# Designing a minibinder for a Sphingomonas edaphi DUF4440 protein

The target is a DUF4440 domain-containing protein from Sphingomonas edaphi, or possibly one domain of it.

Target sequence: MFRYYLAVGAFWLASGLNTPVLAAPPSETDRRALEQLAADNDAAWNAKDVATIASQYADAGSVRVSPQSPVIVGRQPVTGFFNEAFSRRRGTHRHITNLDHIELISPDMAFADAAVRVEREEPDGTWVLVRTFRSVTIAVREGLAWKLRAVRAIPL

Starting binder: EISEEMFREFYKAALRFYRRYLIKEGGDPSAASMSDEEIERRFDSLSREEQKRIVKMLLDEIAEQI

Co-folded model of the target and the binder:
Amino acid sequence: MFRYYLAVGAFWLASGLNTPVLAAPPSETDRRALEQLAADNDAAWNAKDVATIASQYADAGSVRVSPQSPVIVGRQPVTGFFNEAFSRRRGTHRHITNLDHIELISPDMAFADAAVRVEREEPDGTWVLVRTFRSVTIAVREGLAWKLRAVRAIPL
Amino acid sequence: EISEEMFREFYKAALRFYRRYLIKEGGDPSAASMSDEEIERRFDSLSREEQKRIVKMLLDEIAEQI
Repeated sequence: MFRYYLAVGAFWLASGLNTPVLAAPPSETDRRALEQLAADNDAAWNAKDVATIASQYADAGSVRVSPQSPVIVGRQPVTGFFNEAFSRRRGTHRHITNLDHIELISPDMAFADAAVRVEREEPDGTWVLVRTFRSVTIAVREGLAWKLRAVRAIPL
Repeated sequence: EISEEMFREFYKAALRFYRRYLIKEGGDPSAASMSDEEIERRFDSLSREEQKRIVKMLLDEIAEQI
């Protein structure tokens, strides 16, 4: 333990006496904004609103929706990907996302974990669970808005 | 517009899907132990129409997973 503190101290001196940026809990303002981003993404997904989904990605933002999917990089390829996927998917579905951990890696970069449920509406009006997964997300601040920089769905 | 890098990532996904296809529907369970290079050679030897059909099956699967 004592040697660990000396090594950490030497690191800070070598980095020019500035406090290094370490993972930290979000402010309440940032937590609310990131939770709102997730809620807005679910709403856009549920409405098949690809324009809104794509606007939530950073310019170089990326997504991988399953192990079978390629990584899709860039806002315009993300737009095309979701247009194609929604055109093929039949039925009414909904995402239910619960963020359960948020870390700020820097003032402008957050790492987030979420549990996601996907449900499908059946002909009788009931909703059945069709998929659950973890969403691991990097969000970045562009101006005053949080944007999705990397979204990775990890099957359970 | 799709970059060369993005096309390569999509092509890799198609090869992974094709391996699964051979095992389950293609009647060749030995595909599970084939090298990636052999899977690629077999996929590349398919007609253009058969390649398109495999890609469409992949896209349908992915659409169910968004």

Nothing here is measured: all structures and binding effects are computed predictions.

## 1. R20D and L59W

Problem: Binder Arg20 grazes target Gln68, and binder Leu59 packs against target Arg88. Is the R20D/L59W candidate predicted to strengthen or weaken binding?

Solution: It is predicted to weaken it, so the starting design remains the incumbent. No reliable binding pose emerges. Either the charge reversal or the bulky tryptophan could be responsible.

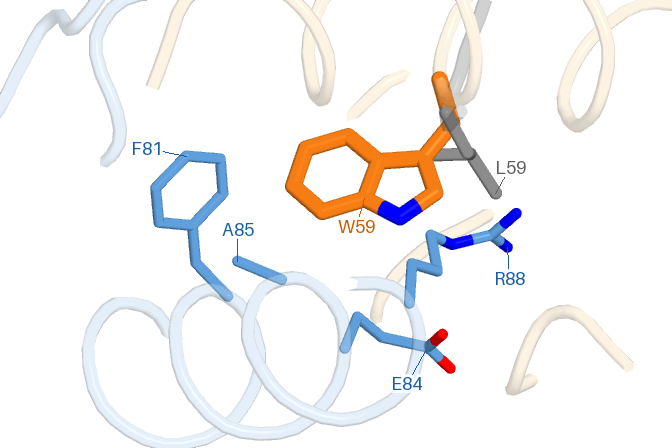
L59W near target Phe81, Glu84, Ala85 and Arg88, with the old side chain gray, the new one orange and target residues blue. These views use one predicted model apiece and draw its polar contacts as dashes; some don't hold up in repeat predictions, and the text doesn't count them.

## 2. R16S

Problem: Arg16, in the binder's first helix, lies close to target Arg64. Is R16S expected to enhance or reduce affinity?

Solution: It is expected to enhance it greatly, and this candidate becomes the incumbent. Ser16 makes no stable target contact, so the likely benefit is relief of repulsion between two positive charges. Binder Met6, Glu9 and Lys56 gain packing on target Glu84, Ile72 and Arg88, respectively, while binder Ala63 leaves Arg88.

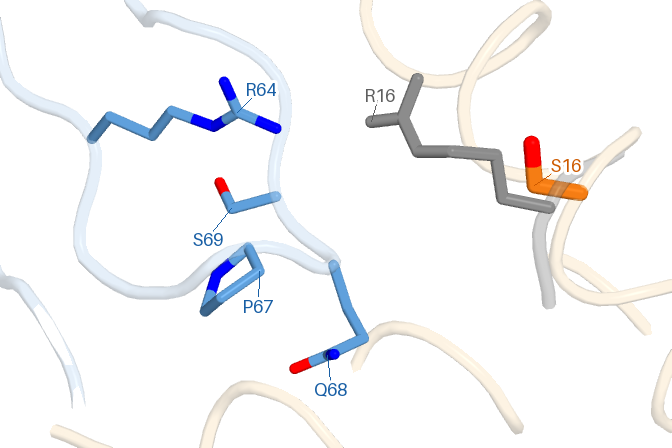
R16S beside target Arg64, Pro67, Gln68 and Ser69.

## 3. I66M

Problem: The binder's last residue, Ile66, packs against target Trp45, Val65, Phe86 and Arg89, and its backbone hydrogen-bonds to Arg89. Does I66M give stronger predicted binding than the incumbent's?

Solution: No, predicted binding weakens sharply, and the edit is dropped. The candidate has no dependable pose. Methionine is also hydrophobic, but its longer, more flexible chain may anchor this version of the binder less well.

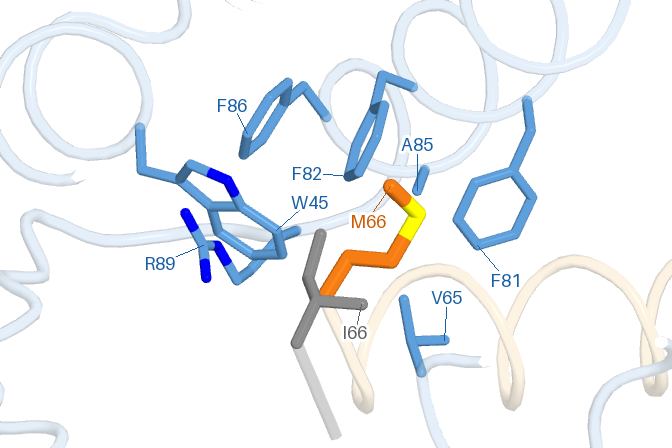
I66M overlaid on the incumbent's pose, among target Trp45, Val65, Phe81 and Phe86.

## 4. F10I and E61T

Problem: Binder Phe10 rests on target Pro70, Ile72 and Phe81, while binder Glu61 brushes target Gln68. If F10I and E61T were the only differences from the incumbent, would predicted binding stay the same?

Solution: No, it would fall steeply, so neither is kept. Thr61 still brushes Gln68, but Ile10 has no lasting target contact. Losing the ring's reach across this hydrophobic patch is a plausible cause, though the edits are not separated.

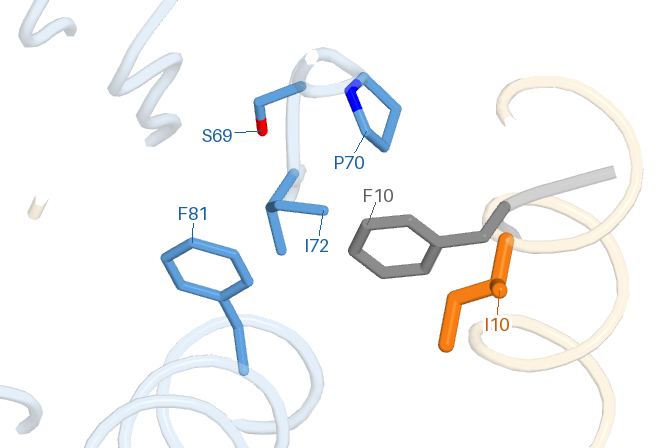
F10I facing target Ser69, Pro70, Ile72 and Phe81.

## 5. L59N and I66K

Problem: Binder Leu59 packs against target Glu84 and Arg88, and binder Ile66 sits in the target's Trp45 pocket. Are L59N and I66K predicted to strengthen or weaken binding?

Solution: They are predicted to weaken it greatly, and the incumbent stands. No credible pose is found. Both edits make packing residues polar, and lysine probably pays heavily for bringing charge into a largely hydrophobic pocket beside target Arg89.

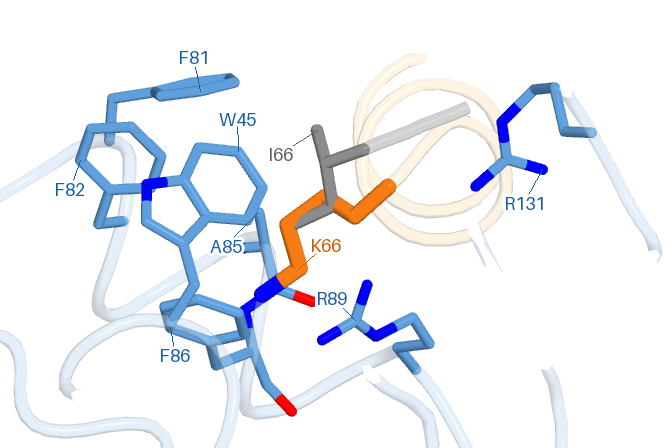
I66K overlaid on the incumbent's pose, near target Trp45, Phe81, Phe86 and Arg89.

## 6. I2Y, A13I, A63M and E64Q

Problem: Binder Ala63 packs against target Ala85. Binder Ile2 skims target Glu84 and Arg88, Ala13 skims target Gln68 and Pro70, and Glu64 skims target Arg131. Are I2Y, A13I, A63M and E64Q together expected to enhance or reduce affinity?

Solution: They are expected to reduce it severely, and all are discarded. The pose is uncertain. Methionine might crowd the target helix where alanine fits, but no single edit can be blamed.

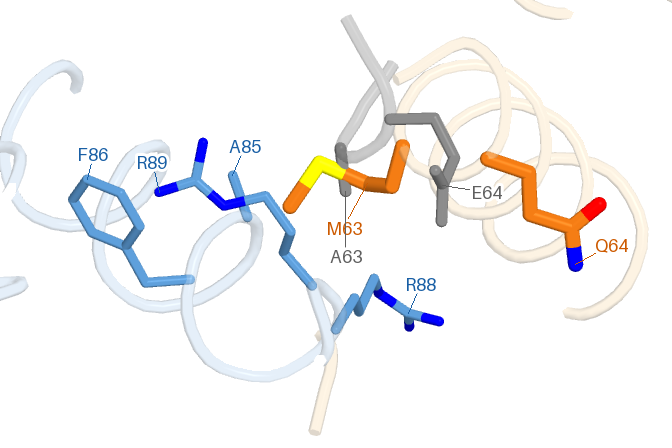
A63M and E64Q overlaid on the incumbent's pose, near target Ala85, Arg88 and Arg89.

## 7. K12E

Problem: Lys12, in the binder's first helix, has no consistent target contact. Does K12E produce stronger modelled binding than the incumbent's?

Solution: No, modelled binding is much weaker, and the incumbent is unchanged. The candidate lacks a trustworthy pose, a result that the contacts do not explain.

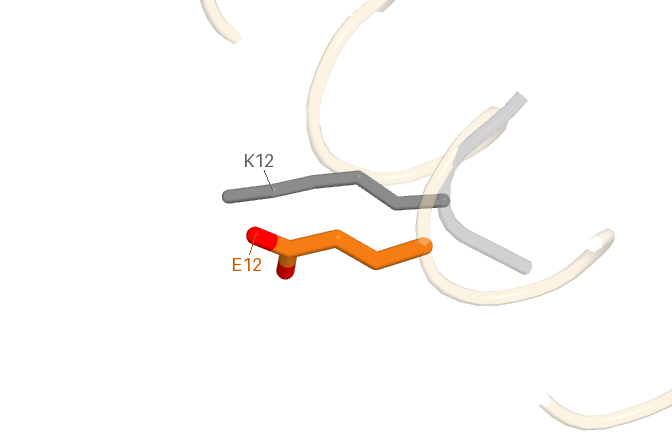
K12E overlaid on the incumbent's pose, with no target residue close enough to draw.

## 8. I2L, E9D, F10I and E64M

Problem: Binder Glu9 packs against target Ile72, and binder Phe10 covers target Pro70, Ile72 and Phe81. Binder Ile2 and Glu64 touch the target only lightly. With I2L, E9D, F10I and E64M, would predicted binding stay the same?

Solution: No, it would drop considerably, and none is retained. No convincing pose forms. Shorter side chains at binder positions 9 and 10 may uncover the hydrophobic patch, consistent with candidate 4, though the other edits could contribute.

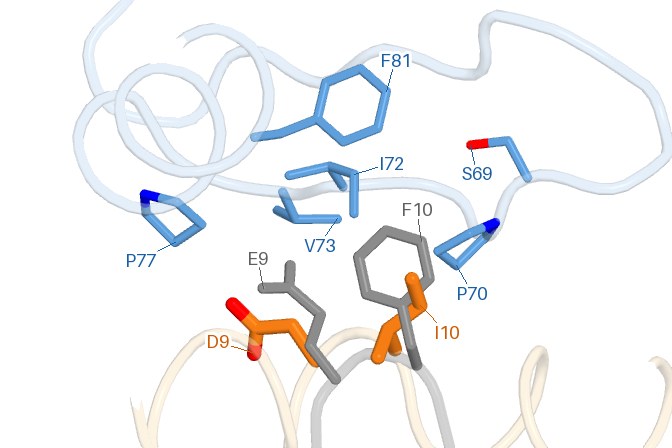
F10I and E9D near target Pro70, Ile72, Val73 and Phe81.

## 9. D60N and I66M

Problem: Binder Asp60 forms a salt bridge with target Arg88, and binder Ile66 occupies the target's Trp45 pocket. Is the D60N/I66M candidate predicted to strengthen or weaken binding?

Solution: It is predicted to weaken it markedly and is set aside, with no reliable pose. Neutral asparagine cannot form the salt bridge, but I66M alone already fares badly on this incumbent, so the cost of D60N is unknown.

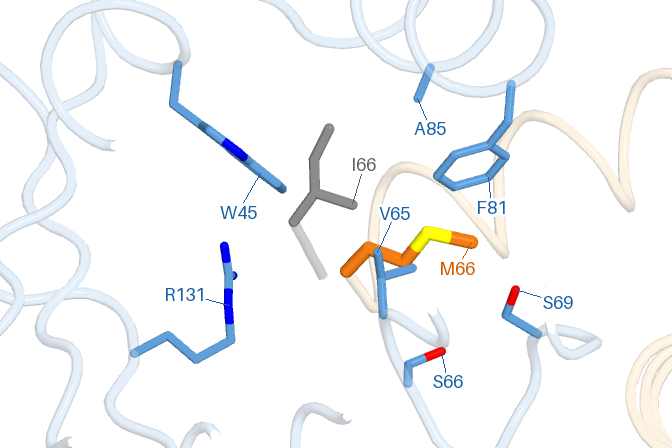
I66M overlaid on the incumbent's pose, near target Trp45, Val65, Phe81 and Ala85.

## 10. A13F

Problem: Binder Ala13 only just reaches target Gln68 and Pro70. Is A13F expected to enhance or reduce affinity?

Solution: It is expected to reduce it, so alanine stays. Phe13 packs against target Gln68, Ser69 and Pro70, and binder Ala63 gains target Arg89. However, binder Glu9, Gln65 and Ile66 lose packing on target Ile72, Ser66 and Phe86, respectively. The large ring may nudge the binder out of position.

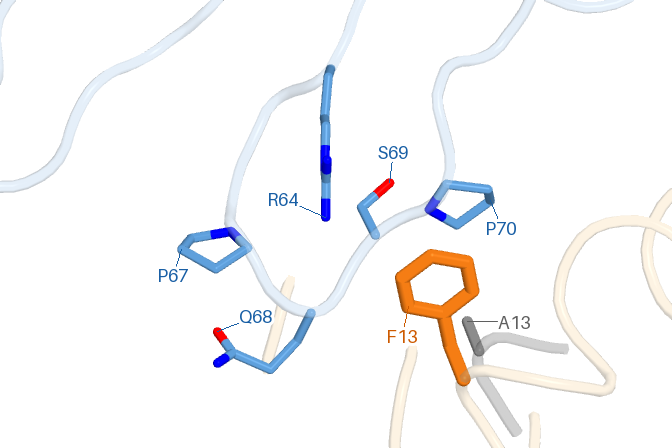
A13F beside target Gln68, Ser69 and Pro70.

## 11. E9M, F10L, E61L and Q65D

Problem: Binder Glu9 and Phe10 cover the target's Ile72 patch, Glu61 grazes target Gln68, and Gln65 hydrogen-bonds to target Ser66 and Gln68. Do E9M, F10L, E61L and Q65D give stronger predicted binding?

Solution: No, it is far weaker, and the incumbent holds. Met9 keeps Ile72 and Leu61 packs against Gln68, but Leu10 retains only target Pro70. Asp65 loses both hydrogen bonds, keeping a backbone bond to target Arg131. These losses probably outweigh the added packing.

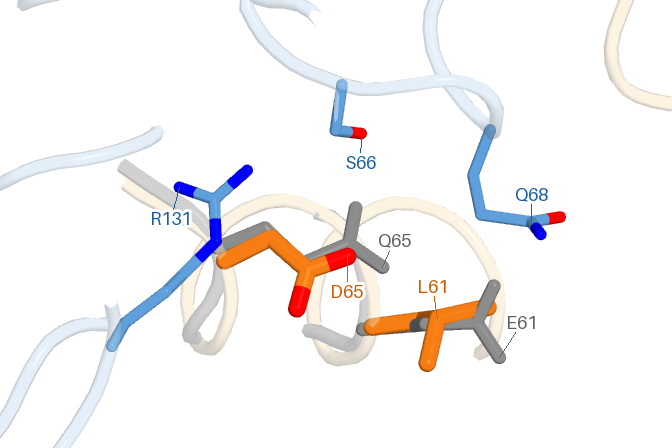
Q65D and E61L near target Ser66, Gln68 and Arg131.

## 12. K12E, A13V, S16P and K56S

Problem: Binder Lys12 and Ser16 make no stable target contact, Ala13 grazes target Gln68 and Pro70, and Lys56 packs against target Arg88. With K12E, A13V, S16P and K56S, would predicted binding stay the same?

Solution: No, it would increase, and all four enter the new incumbent. Val13 packs against Gln68 and Pro70, and Ser56 hydrogen-bonds to Arg88. Glu12 and Pro16 stay clear of the target. Binder Glu61 gains a hydrogen bond to Gln68, while Phe10 loses target Ile72 and Ile66 trades target Phe86 for Phe81.

A modest hydrophobic group at 13 and one less positive charge beside Arg88 may both help, but neither is isolated. K12E, damaging alone, is tolerated in this company.

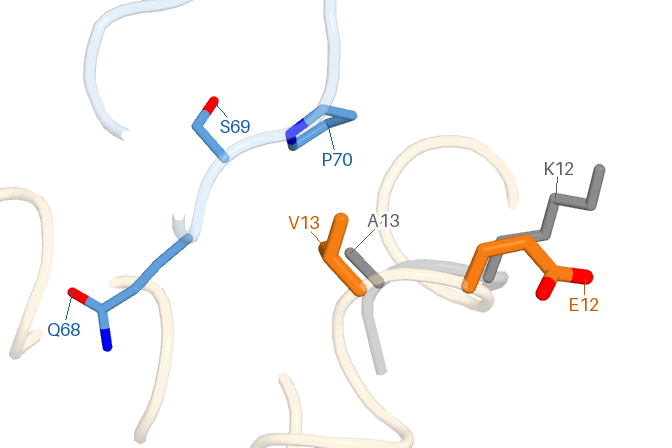
A13V and K12E, with target Gln68, Ser69 and Pro70.

## 13. I62T and I66T

Problem: Binder Ile62 packs against target Gln68, Ser69 and Phe81, and binder Ile66 against target Trp45, Val65 and Phe81. Are I62T and I66T predicted to strengthen or weaken binding?

Solution: They are predicted to weaken it drastically, so both isoleucines stay. The pose becomes unreliable. Threonine keeps the branched shape but is smaller and polar, probably a poor match for these hydrophobic contacts.

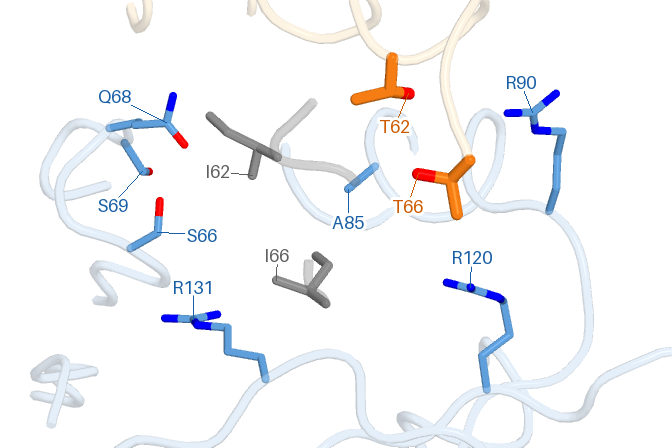
I66T and I62T overlaid on the incumbent's pose, near target Ser66, Gln68, Ser69 and Ala85.

## 14. E9R

Problem: Binder Glu9 lies against target Ile72. Is E9R expected to enhance or reduce affinity?

Solution: It is expected to reduce it greatly, and the edit is rejected. No dependable pose remains. A positive charge may be unwelcome near target Arg64, echoing the removal of binder Arg16.

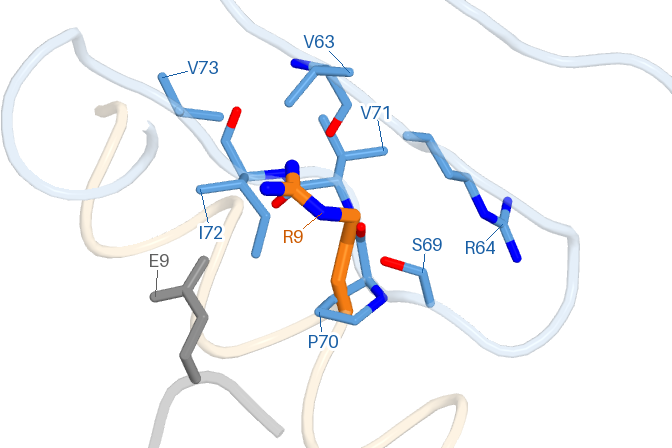
E9R overlaid on the incumbent's pose, near target Arg64, Pro70 and Ile72.

## 15. E9M and I66M

Problem: Binder Glu9 contacts target Ile72, and binder Ile66 contacts target Trp45, Val65 and Phe81. Do E9M and I66M give stronger predicted binding than the incumbent's?

Solution: Yes, stronger binding is predicted, and this candidate becomes the incumbent. Met66 packs against target Trp45, Phe81, Phe82 and Ala85, while Met9 lightly touches target Pro70, Ile72 and Pro77. Binder Phe10 regains Ile72, though Gln65 loses its hydrogen bond to target Gln68.

Since I66M fares badly in candidates 3 and 9, its fit apparently depends on E9M, the edits from candidate 12, or both.

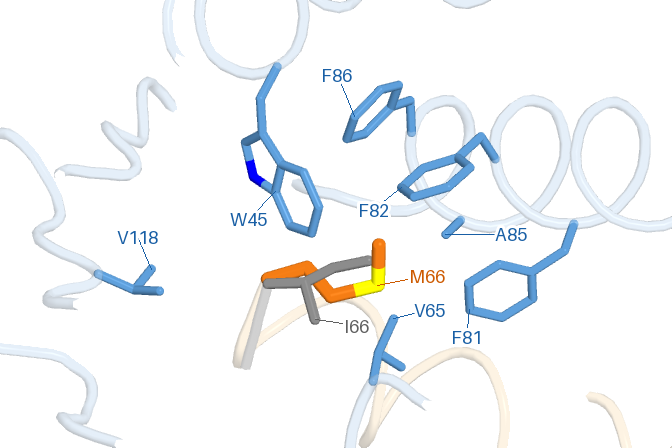
I66M among target Trp45, Phe81, Phe82 and Ala85.

## 16. V13Q, R20V, L59M and M66F

Problem: Binder Val13 packs against target Gln68 and Pro70, Arg20 grazes Gln68, Leu59 rests on target Phe81 and Arg88, and Met66 occupies the Trp45 pocket. With V13Q, R20V, L59M and M66F, would predicted binding stay the same?

Solution: No, it would decrease, and none is adopted. Gln13 adds target Ser69, Met59 adds target Glu84, and Phe66 adds target Val65 and Phe133, while Val20 loses touch. Binder Phe10 loses target Ile72, and Glu64 loses a salt bridge to target Arg120. The extra bulk may displace these useful contacts.

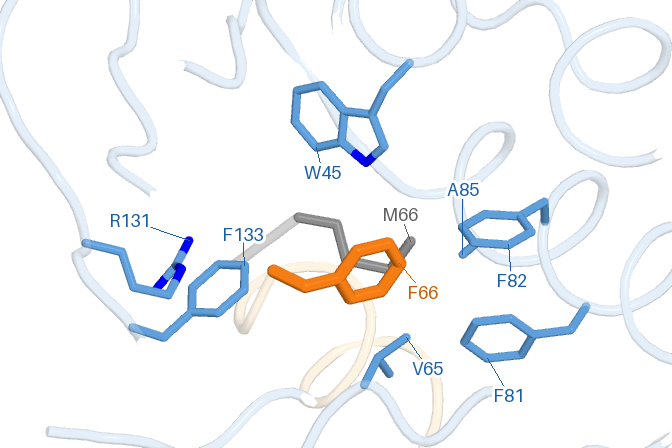
M66F among target Trp45, Val65, Phe81, Phe82 and Phe133.

## 17. F10Q, R20F, E64K and M66F

Problem: Binder Phe10 and Met66 hold the two hydrophobic sites, Arg20 brushes target Gln68, and Glu64 pairs with target Arg120. Are F10Q, R20F, E64K and M66F predicted to strengthen or weaken binding?

Solution: They are predicted to weaken it greatly, leaving the incumbent in place. No credible pose appears. Glutamine removes aromatic packing and lysine may repel Arg120, though individual effects are unresolved.

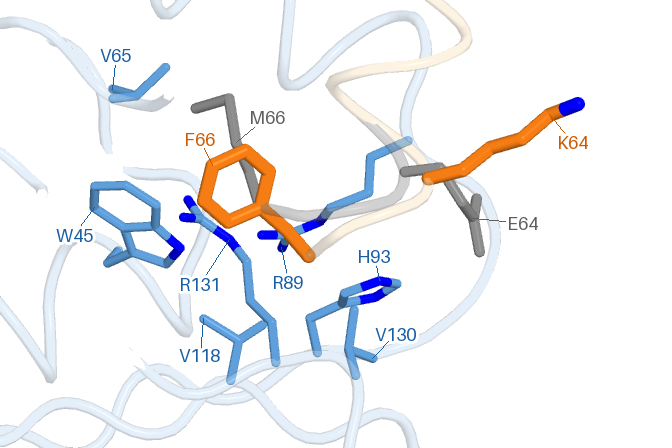
M66F and E64K overlaid on the incumbent's pose, near target Trp45, His93 and Arg131.

## What this target wants from a binder

The best design is candidate 15, which differs from the start by E9M, K12E, A13V, R16P, K56S and I66M. It has a confidently modelled interface and much stronger predicted binding.

Final binder: EISEEMFRMFYEVALPFYRRYLIKEGGDPSAASMSDEEIERRFDSLSREEQKRIVSMLLDEIAEQM

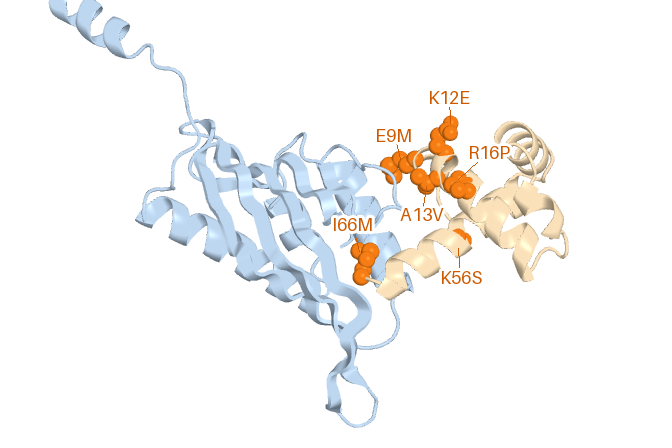
The final complex, with the target pale blue, the binder pale orange and changed side chains as orange spheres.

In the binder's first helix, the predictions favor phenylalanine at 10 against target Pro70, Ile72 and Phe81, a modest hydrophobic residue at 13, and an uncharged residue at 16. Removing Arg16 is the one gain traced to a single edit.

At the binder's other end, they favor hydrophobic Leu59 and Ile62, small Ala63, and isoleucine or methionine at 66 in the target's Trp45 pocket, depending on the other edits. Around these, binder Ser56 and Asp60 engage target Arg88, Glu61 hydrogen-bonds to target Gln68, Glu64 pairs with target Arg120, and the Gln65 backbone bonds to target Arg131.

The predictions argue against arginine at binder positions 9 and 16 and a large ring at 13. Less directly, through combined edits, they disfavor replacing Phe10 or putting polar residues at 62 and 66.